# A Minibinder at the Helical Face of FliG

A phenylalanine projects from one helix of the target, with aliphatic side chains and a tyrosine beside it and acidic residues farther out. The target is a FliG C-terminal domain-containing protein from Taibaiella, named for a flagellar motor switch protein. The structures and binding effects described here may be plausible, but they are computed rather than measured.

Target sequence: MAPNPTDVLRDTLAQSFGLAISDLVSEEKIIEALTLRVEELIAGNPDQLFSMLYRLDISEARIKAAMALDHEVTKKIAVLIYERQLEKIISRNQFRSTRPDDDLAW

Starting minibinder, 82 residues: SPSELIREVEADLEAIKAELKKIEKNPKAATKKSRRRIVRLFSRAFRRLRRLPRRNRNSGKTKALIAEFFRLLRFWSRLSRR

Co-folded model of the target and the binder:
């Protein structure tokens, strides 16, 4: 049975970003924790944050859109990390389970 | 080349810094056009940093540029809350 994508996401973020996740039960709480971690990385290890964003392969259009809102930029970065990591987990599961859309196309 | 990408990032960051200092002095300088320019400069600097070879990313010069990029991003975020 495939693991719940949300559970996989929490484990991945906790391990990759060093989050304490005992009560991370909602998208909002996860984003709050990521925002604080992004702020810590910018202050102490900005090259580490850059490497993480690089590995997530976030499109230039998404980064530009996040910066265009011109406030809470660290929260917007946290949202990008959350969304992109979840997309990668879901995409990996879809490749494993034979592309679902093929049953609808012909 | 790597050296040219580094020089281009330096120029982008200096342009960002100049724009942000104008806004810090006079918040009315934060026009729609000025904000679009700042966003374009950040996006371009990020793209150029991503294009550097892995070996360059570990250099002290590149680490300093990455640190400055995020320092300016935090500065932009602070100014935008006003």
């Amino acid at each position: 049975m495939a693991p719940n994508p949300t559970d996989v996401l929490r484990d991945t973020l906790a391990q990759s970003f060093g989050l304490a996740i005992s009560d991370l039960v909602s998208e909002e709480k996860i984003i709050e924790a990521l925002t604080l971690r992004v702020e810590e990385l910018i202050a102490g290890n900005p090259d580490q944050l850059f490497s993480m964003l690089y590995r997530l392969d976030i499109s230039e259009a998404r980064i530009k859109a996040a910066m265009a809102l011109d406030h809470e930029v660290t929260k917007k970065i946290a949202v990008l990390i959350y969304e992109r990591q979840l997309e990668k987990i879901i995409s990996r599961n879809q490749f494993r389970s034979t592309r679902p859309d093929d049953d609808l196309a012909w | 080349s790597p050296s040219e990408l580094i020089r281009e990032v330096e120029a982008d960051l200096e342009a960002i810094k100049a724009e942000l200092k104008k806004i810090e002095k006079n918040p009315k300088a934060a026009t729609k056009k000025s904000r679009r320019r700042i966003v374009r400069l950040f996006s371009r600097a990020f793209r150029r940093l991503r294009r550097l070879p892995r070996r360059n990313r570990n250099s002290g010069k590149t680490k300093a540029l990455i640190a400055e990029f995020f320092r300016l991003l935090r500065f932009w975020s602070r100014l935008s809350r006003r």

That phenylalanine is target F50. The binder meets the site mainly with its second and third helices, surrounding F50 with its own F46, L49, I66 and F70. Every replacement is in the binder, and each mutant is compared with the parent sequence, the best design up to that point.

## 1. S43E+R47N+F70V

On helix 2, S43 touches target K64 and R47 forms a salt bridge with target E60. On helix 3, F70 lies against target I42, P46, L49, F50 and L53. The short version for this mutant: much worse predicted binding.

No reliable complex emerges. Valine probably underfills the hydrophobic patch, and asparagine cannot keep the ion pair, but their effects cannot be separated.

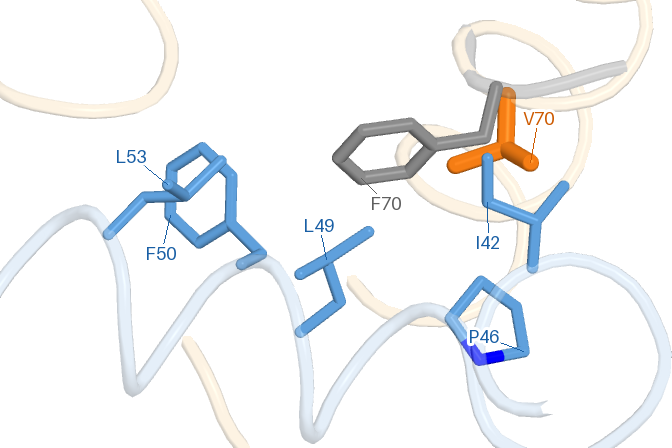
F70V laid onto the parent's pose near target I42, P46, L49, F50 and L53, with the old side chain gray, the new one orange and target residues blue. Each close-up shows one of several predicted models, with close polar atoms joined by dashes; the text counts only contacts that most of the models share.

## 2. S43A+S77Q

S43 rests against target K64, while S77, on helix 3, touches target V73 and hydrogen-bonds to its backbone. This variant's predicted grip on the target is tighter than before, and it becomes the parent sequence.

A43 keeps the K64 contact. Q77 retains the V73 bond, adds bonds to the backbone and side chain of target T74, and touches target H71, which binder R81 now also engages. Glutamine's reach plausibly helps, although alanine's preference for helices may contribute.

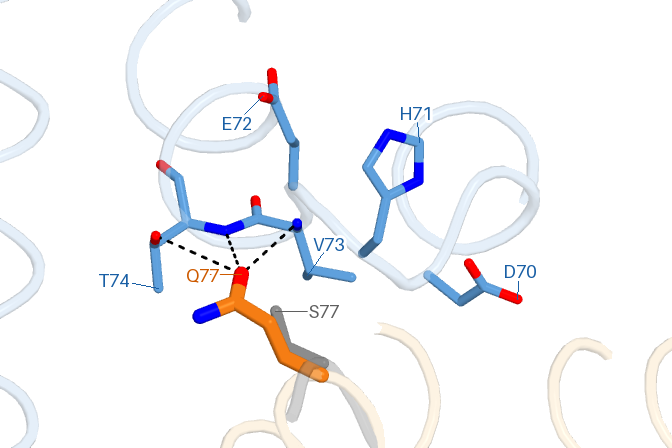
S77Q beside target H71, V73 and T74.

## 3. V39P+F69Q+R74W

V39, on helix 2, contacts target K64, M67 and A68. On helix 3, F69 meets target M67 and R74 meets target I42. Should the binder carry these replacements, its affinity is expected to fall sharply.

The model finds no dependable placement. Proline may disrupt the helix, glutamine offers methionine a poorer partner, and tryptophan may crowd I42.

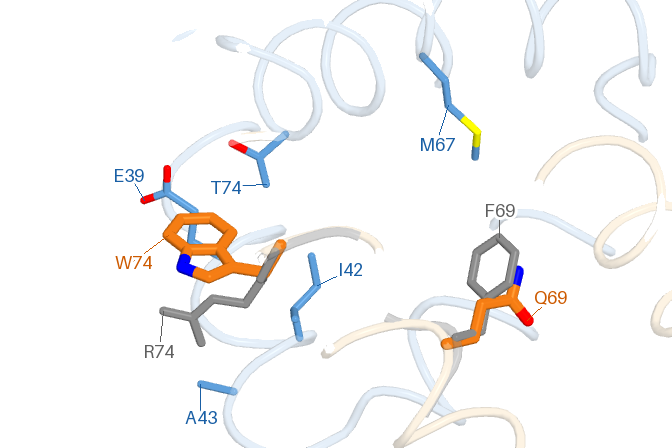
R74W and F69Q laid onto the parent's pose near target I42, M67 and T74.

## 4. F42G+A43I+I66F

F42 covers target M67, A43 touches target K64, and I66, on helix 3, sits against target P46 and F50. In short, binding is predicted to be much worse.

The pose is uncertain. Glycine removes an aromatic contact and tends to loosen helices, while the other replacements add bulk where room may be scarce.

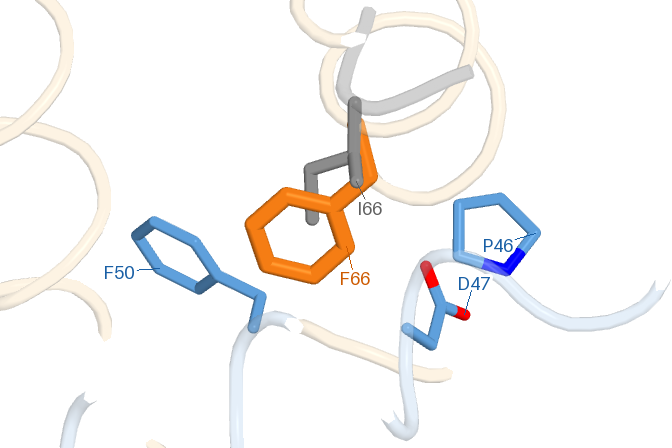
I66F beside target P46, D47 and F50.

## 5. F70P+Q77N

F70 occupies the hydrophobic patch beside target F50, and Q77 hydrogen-bonds to target V73 and T74. The mutant's modelled grip is far looser than before.

No convincing complex forms. Proline sacrifices both the ring and a backbone hydrogen bond within helix 3, and asparagine may be too short to reproduce glutamine's bonds.

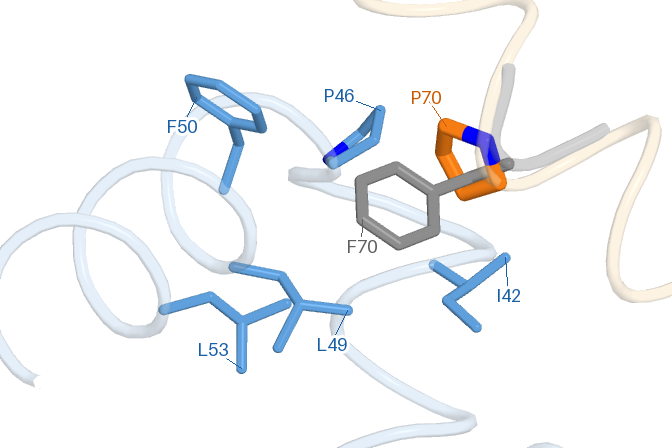
F70P laid onto the parent's pose near target I42, P46, L49, F50 and L53.

## 6. L49H+I66A

Binder L49 and I66 both flank target F50, with I66 also touching target P46. With these replacements, predicted affinity falls steeply.

H49 still touches F50 and hydrogen-bonds to target Y54, while A66 contacts target P46, D47 and F50. Binder F46 and F69 gain contacts, but Q77 loses its bond to the target T74 backbone, and R47 and R50 lose some packing. A new hydrogen bond apparently cannot repay thinner hydrophobic cover around F50.

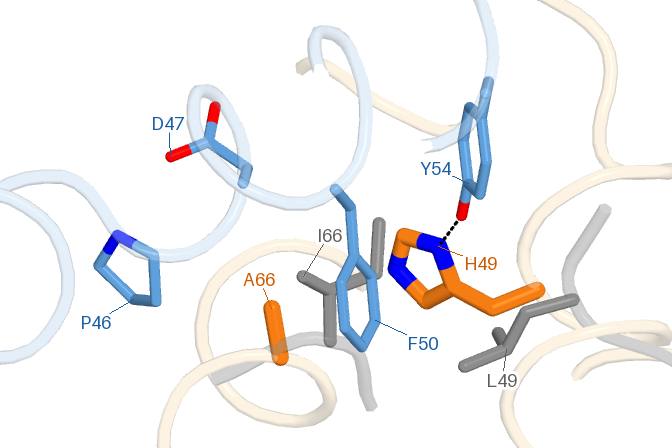
I66A and L49H beside target P46, D47, F50 and Y54.

## 7. R35Y+I66L

R35, on helix 2, pairs with target D70, and I66 adjoins target P46 and F50. The short version: binding is predicted to be far weaker.

The binder has no well-defined position. Tyrosine gives up the salt bridge, and leucine, though the same size as isoleucine, branches differently. Either change could be responsible.

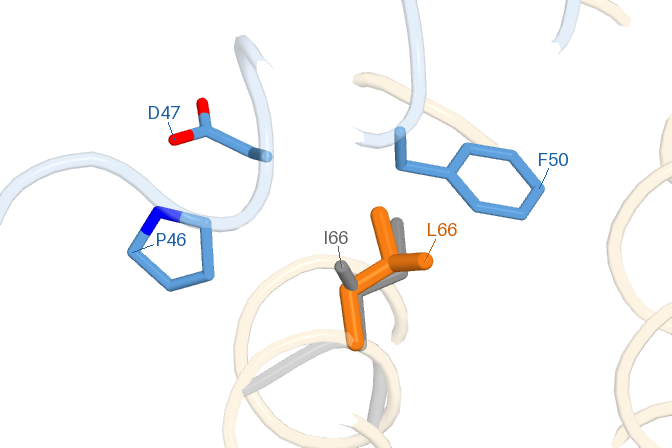
I66L laid onto the parent's pose near target P46, D47 and F50.

## 8. R47T+F70L

R47 balances the charge of target E60, and F70 spans the patch from target I42 to L53. This variant's computed grip is much looser than the parent's.

Its placement is unresolved. Leucine preserves hydrophobicity but lacks a ring's broad face, so shape may matter here, though the lost positive charge clouds that inference.

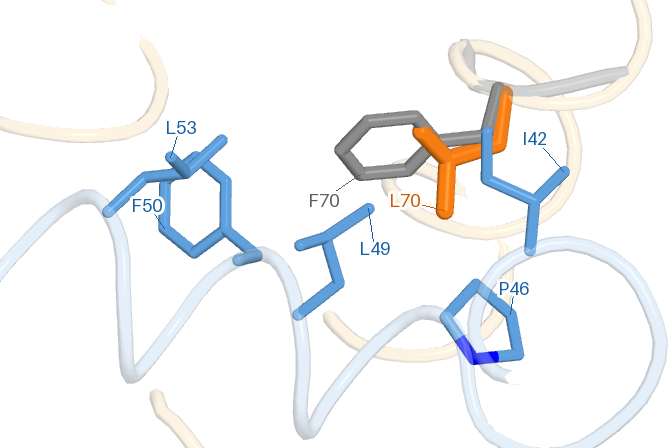
F70L laid onto the parent's pose near target I42, P46, L49, F50 and L53.

## 9. R57I+R74M+S80M

R57, in a binder loop, leans on target Y54, and R74 touches target I42. S80, late in helix 3, hydrogen-bonds to target D70 and contacts target H71. Should the binder carry all three, its affinity is predicted to rise, so this mutant becomes the parent sequence.

M74 touches target I42 and T74, M80 lies against D70 and H71, and I57 only grazes target F50. Flexible, nonpolar methionines plausibly suit these surfaces, though neither is tested alone. The gain comes despite losing the hydrogen bond at position 80, along with binder R50's contact with F50 and salt bridge to target D57.

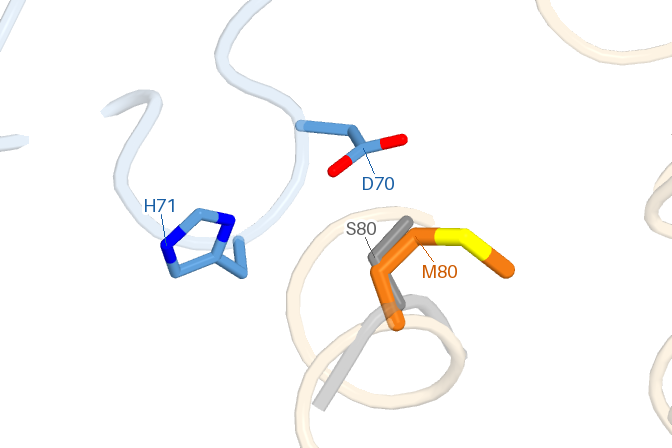
S80M beside target D70 and H71.

## 10. R47S+M80H

R47 forms its ion pair with target E60, and M80 rests on target D70 and H71. In brief, binding is expected to be worse.

S47 scarcely reaches E60. H80 hydrogen-bonds to D70 but leaves H71, as do binder Q77 and R81. The lost salt bridge and the retreat from H71 could each outweigh the new bond.

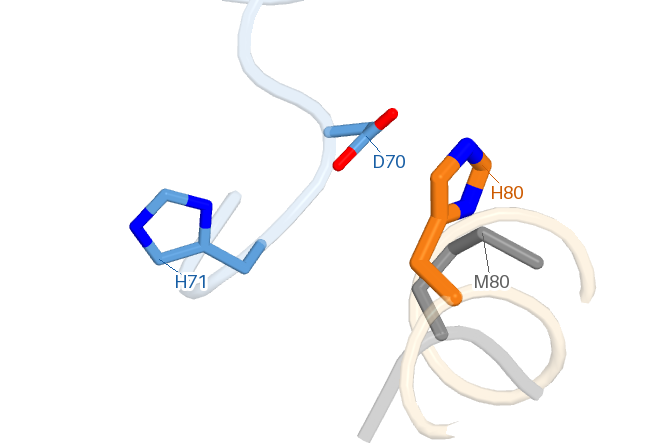
M80H beside target D70 and H71.

## 11. V39W+R50F

V39 contacts target M67 and A68. Binder R50, on helix 2, lies along target Y54 and hydrogen-bonds to the backbone of target I58. The variant's predicted grip is far looser than before.

No trustworthy pose results. Tryptophan may overfill valine's space, and phenylalanine cannot donate arginine's hydrogen bond.

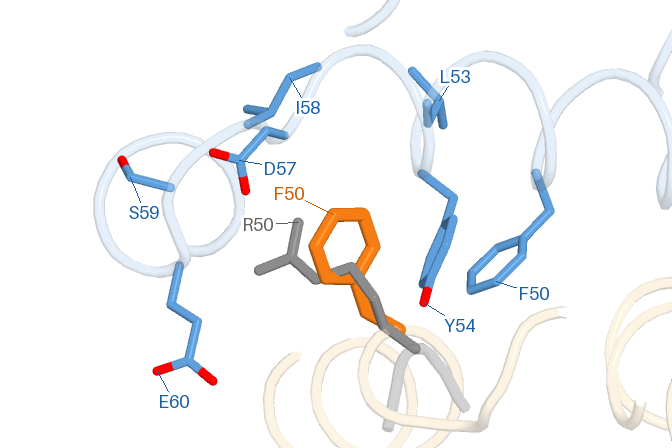
R50F beside target Y54, D57 and I58.

## 12. I66Y+M74V+W76F

Along helix 3, I66 touches target P46 and F50, M74 touches target I42 and T74, and W76 touches target D70. With this combination, affinity is expected to drop greatly.

The complex is poorly defined. Tyrosine may fit position 66 badly, as phenylalanine may have earlier, while valine shortens the reach toward I42 and F76 offers D70 no polar group.

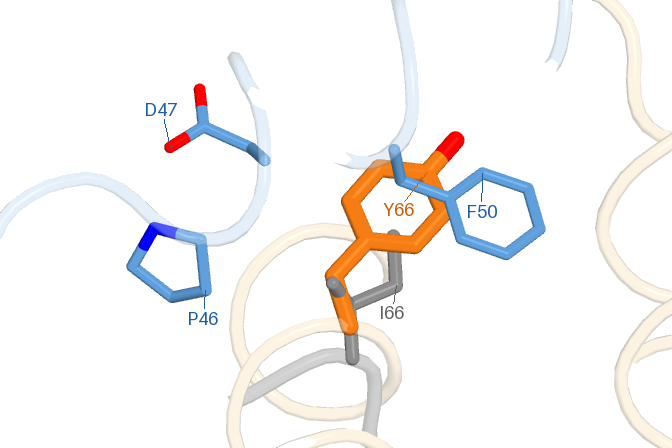
I66Y beside target P46, D47 and F50.

## 13. R40L+F46L+F69L

On helix 2, R40 sits near the like-charged target K64, and F46 contacts target F50, L53 and I63. F69 touches target M67. The short version: much poorer predicted binding.

L40 only brushes K64. L46 keeps F50 and meets M67 but loses L53 and I63, and L69 has no lasting contact. Binder R50 regains F50, while W76 leaves target D70 and M80 leaves target H71. Losing the rings probably costs more than easing the repulsion saves.

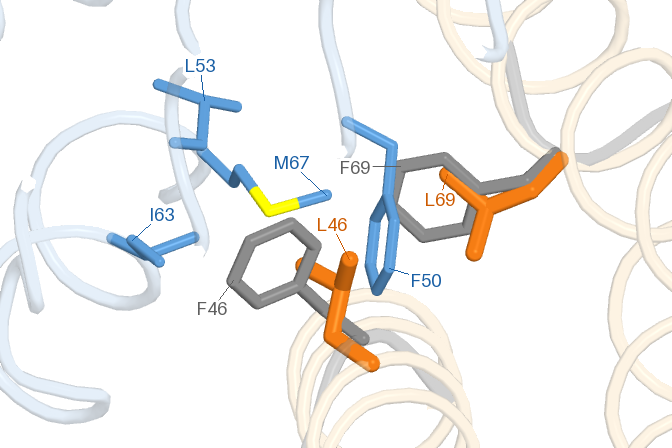
F46L and F69L beside target F50, L53, I63 and M67.

## 14. R47L+F70N

R47 pairs with target E60, and F70 covers target I42, P46, L49 and F50. This mutant's modelled hold is much looser than before.

No credible arrangement appears. Both replacements seem mismatched, putting a nonpolar group beside a carboxylate and an amide against a hydrophobic surface.

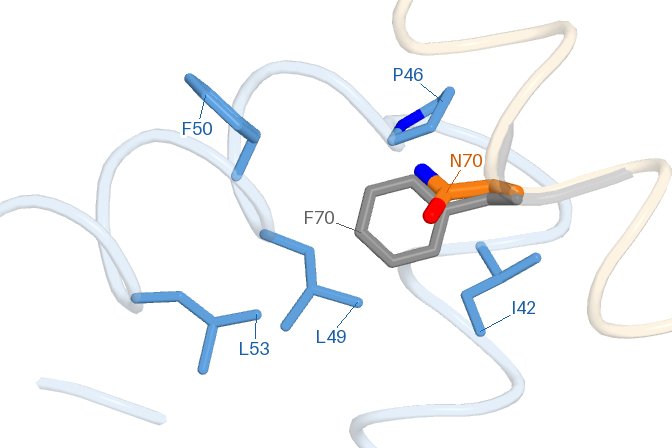
F70N laid onto the parent's pose near target I42, P46, L49 and F50.

## 15. A43V+F70Y+L73T

A43 adjoins target K64, F70 fills the patch by target F50, and binder L73 meets target V73. Should the binder carry these replacements, its predicted affinity will fall substantially.

The pose cannot be trusted. Tyrosine keeps the ring but may bury an unpaired hydroxyl. Valine and threonine, both beta-branched, also suit helices less well than the residues they replace.

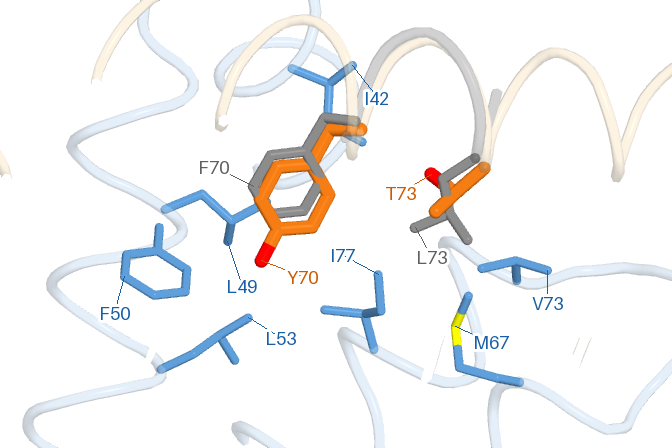
F70Y and L73T beside target I42, L49, F50, V73 and I77.

## 16. F46L+L73A

F46 lies against target F50, L53 and I63, and L73 against target V73. Put briefly, computed binding is far worse.

The model settles on no firm placement. Both replacements remove hydrophobic volume, probably leaving gaps, which agrees with the earlier mutant containing F46L.

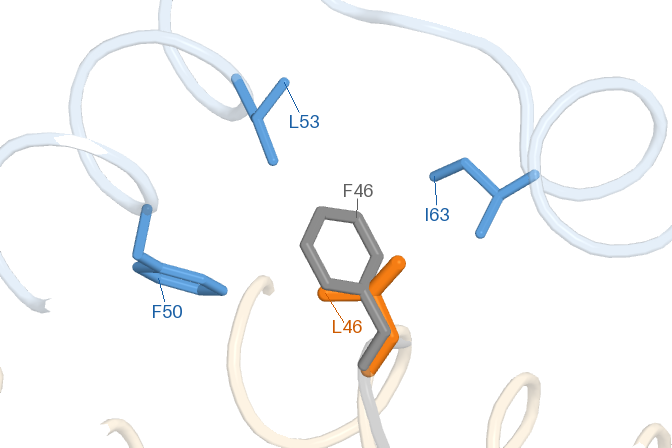
F46L beside target F50, L53 and I63.

## 17. P53Y+W76Y

P53, on helix 2, makes no consistent target contact, and W76 touches target D70. This variant's predicted grip is tighter than before, and both replacements are kept.

Y53 contacts target F50, S51 and Y54 and hydrogen-bonds to S51. Y76 spreads across target M67, D70 and V73. Binder F46 gains target S59 and E60, and binder R54 meets Y54, although R50 loses its bond to target I58 and F69 leaves M67. Both tyrosines plausibly extend the packing, and removing proline may steady the helix, so the credit cannot be divided.

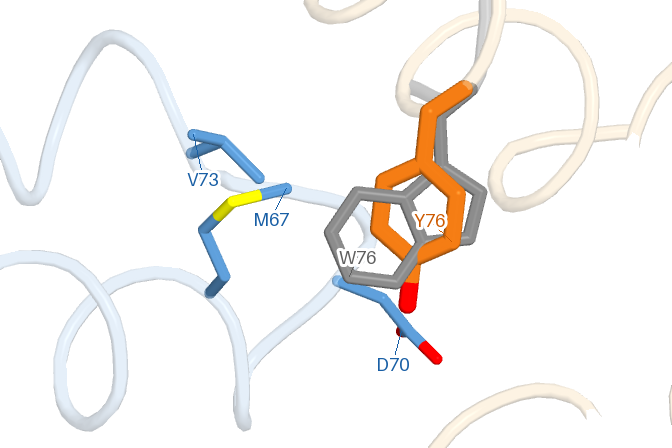
W76Y beside target M67, D70 and V73.

## What the target wants

The best design carries S43A+P53Y+R57I+R74M+W76Y+S77Q+S80M. It is predicted to bind far better than the starting design, with a confidently modelled interface.

Final sequence: SPSELIREVEADLEAIKAELKKIEKNPKAATKKSRRRIVRLFARAFRRLRRLYRRNINSGKTKALIAEFFRLLMFYQRLMRR

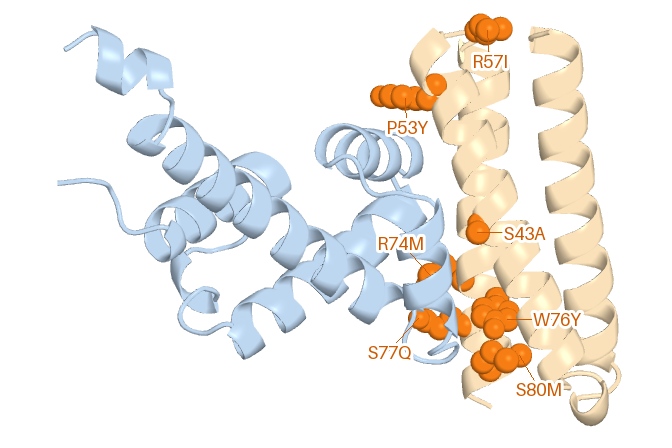
The whole final complex, with the target pale blue, the binder pale orange and side chains that differ from the start as orange spheres.

The predictions favor a hydrophobic collar around target F50, made of phenylalanine at binder positions 46 and 70, leucine at 49 and isoleucine at 66. Binder V39 and F42 cover target M67, L73 meets target V73, and position 43 appears best kept small. Arginines at 35, 47 and 50 complement target D70, E60 and D57, respectively.

Around this core, the predictions favor longer or better-fitting side chains: tyrosine at binder positions 53 and 76, methionine at 74 and 80, and glutamine at 77 to hydrogen-bond with target V73 and T74. They disfavor shrinking, enlarging or adding polarity to the core residues, introducing proline or glycine into the contact helices, and giving up R47. Because every mutant combines replacements, these preferences are inferences from combinations.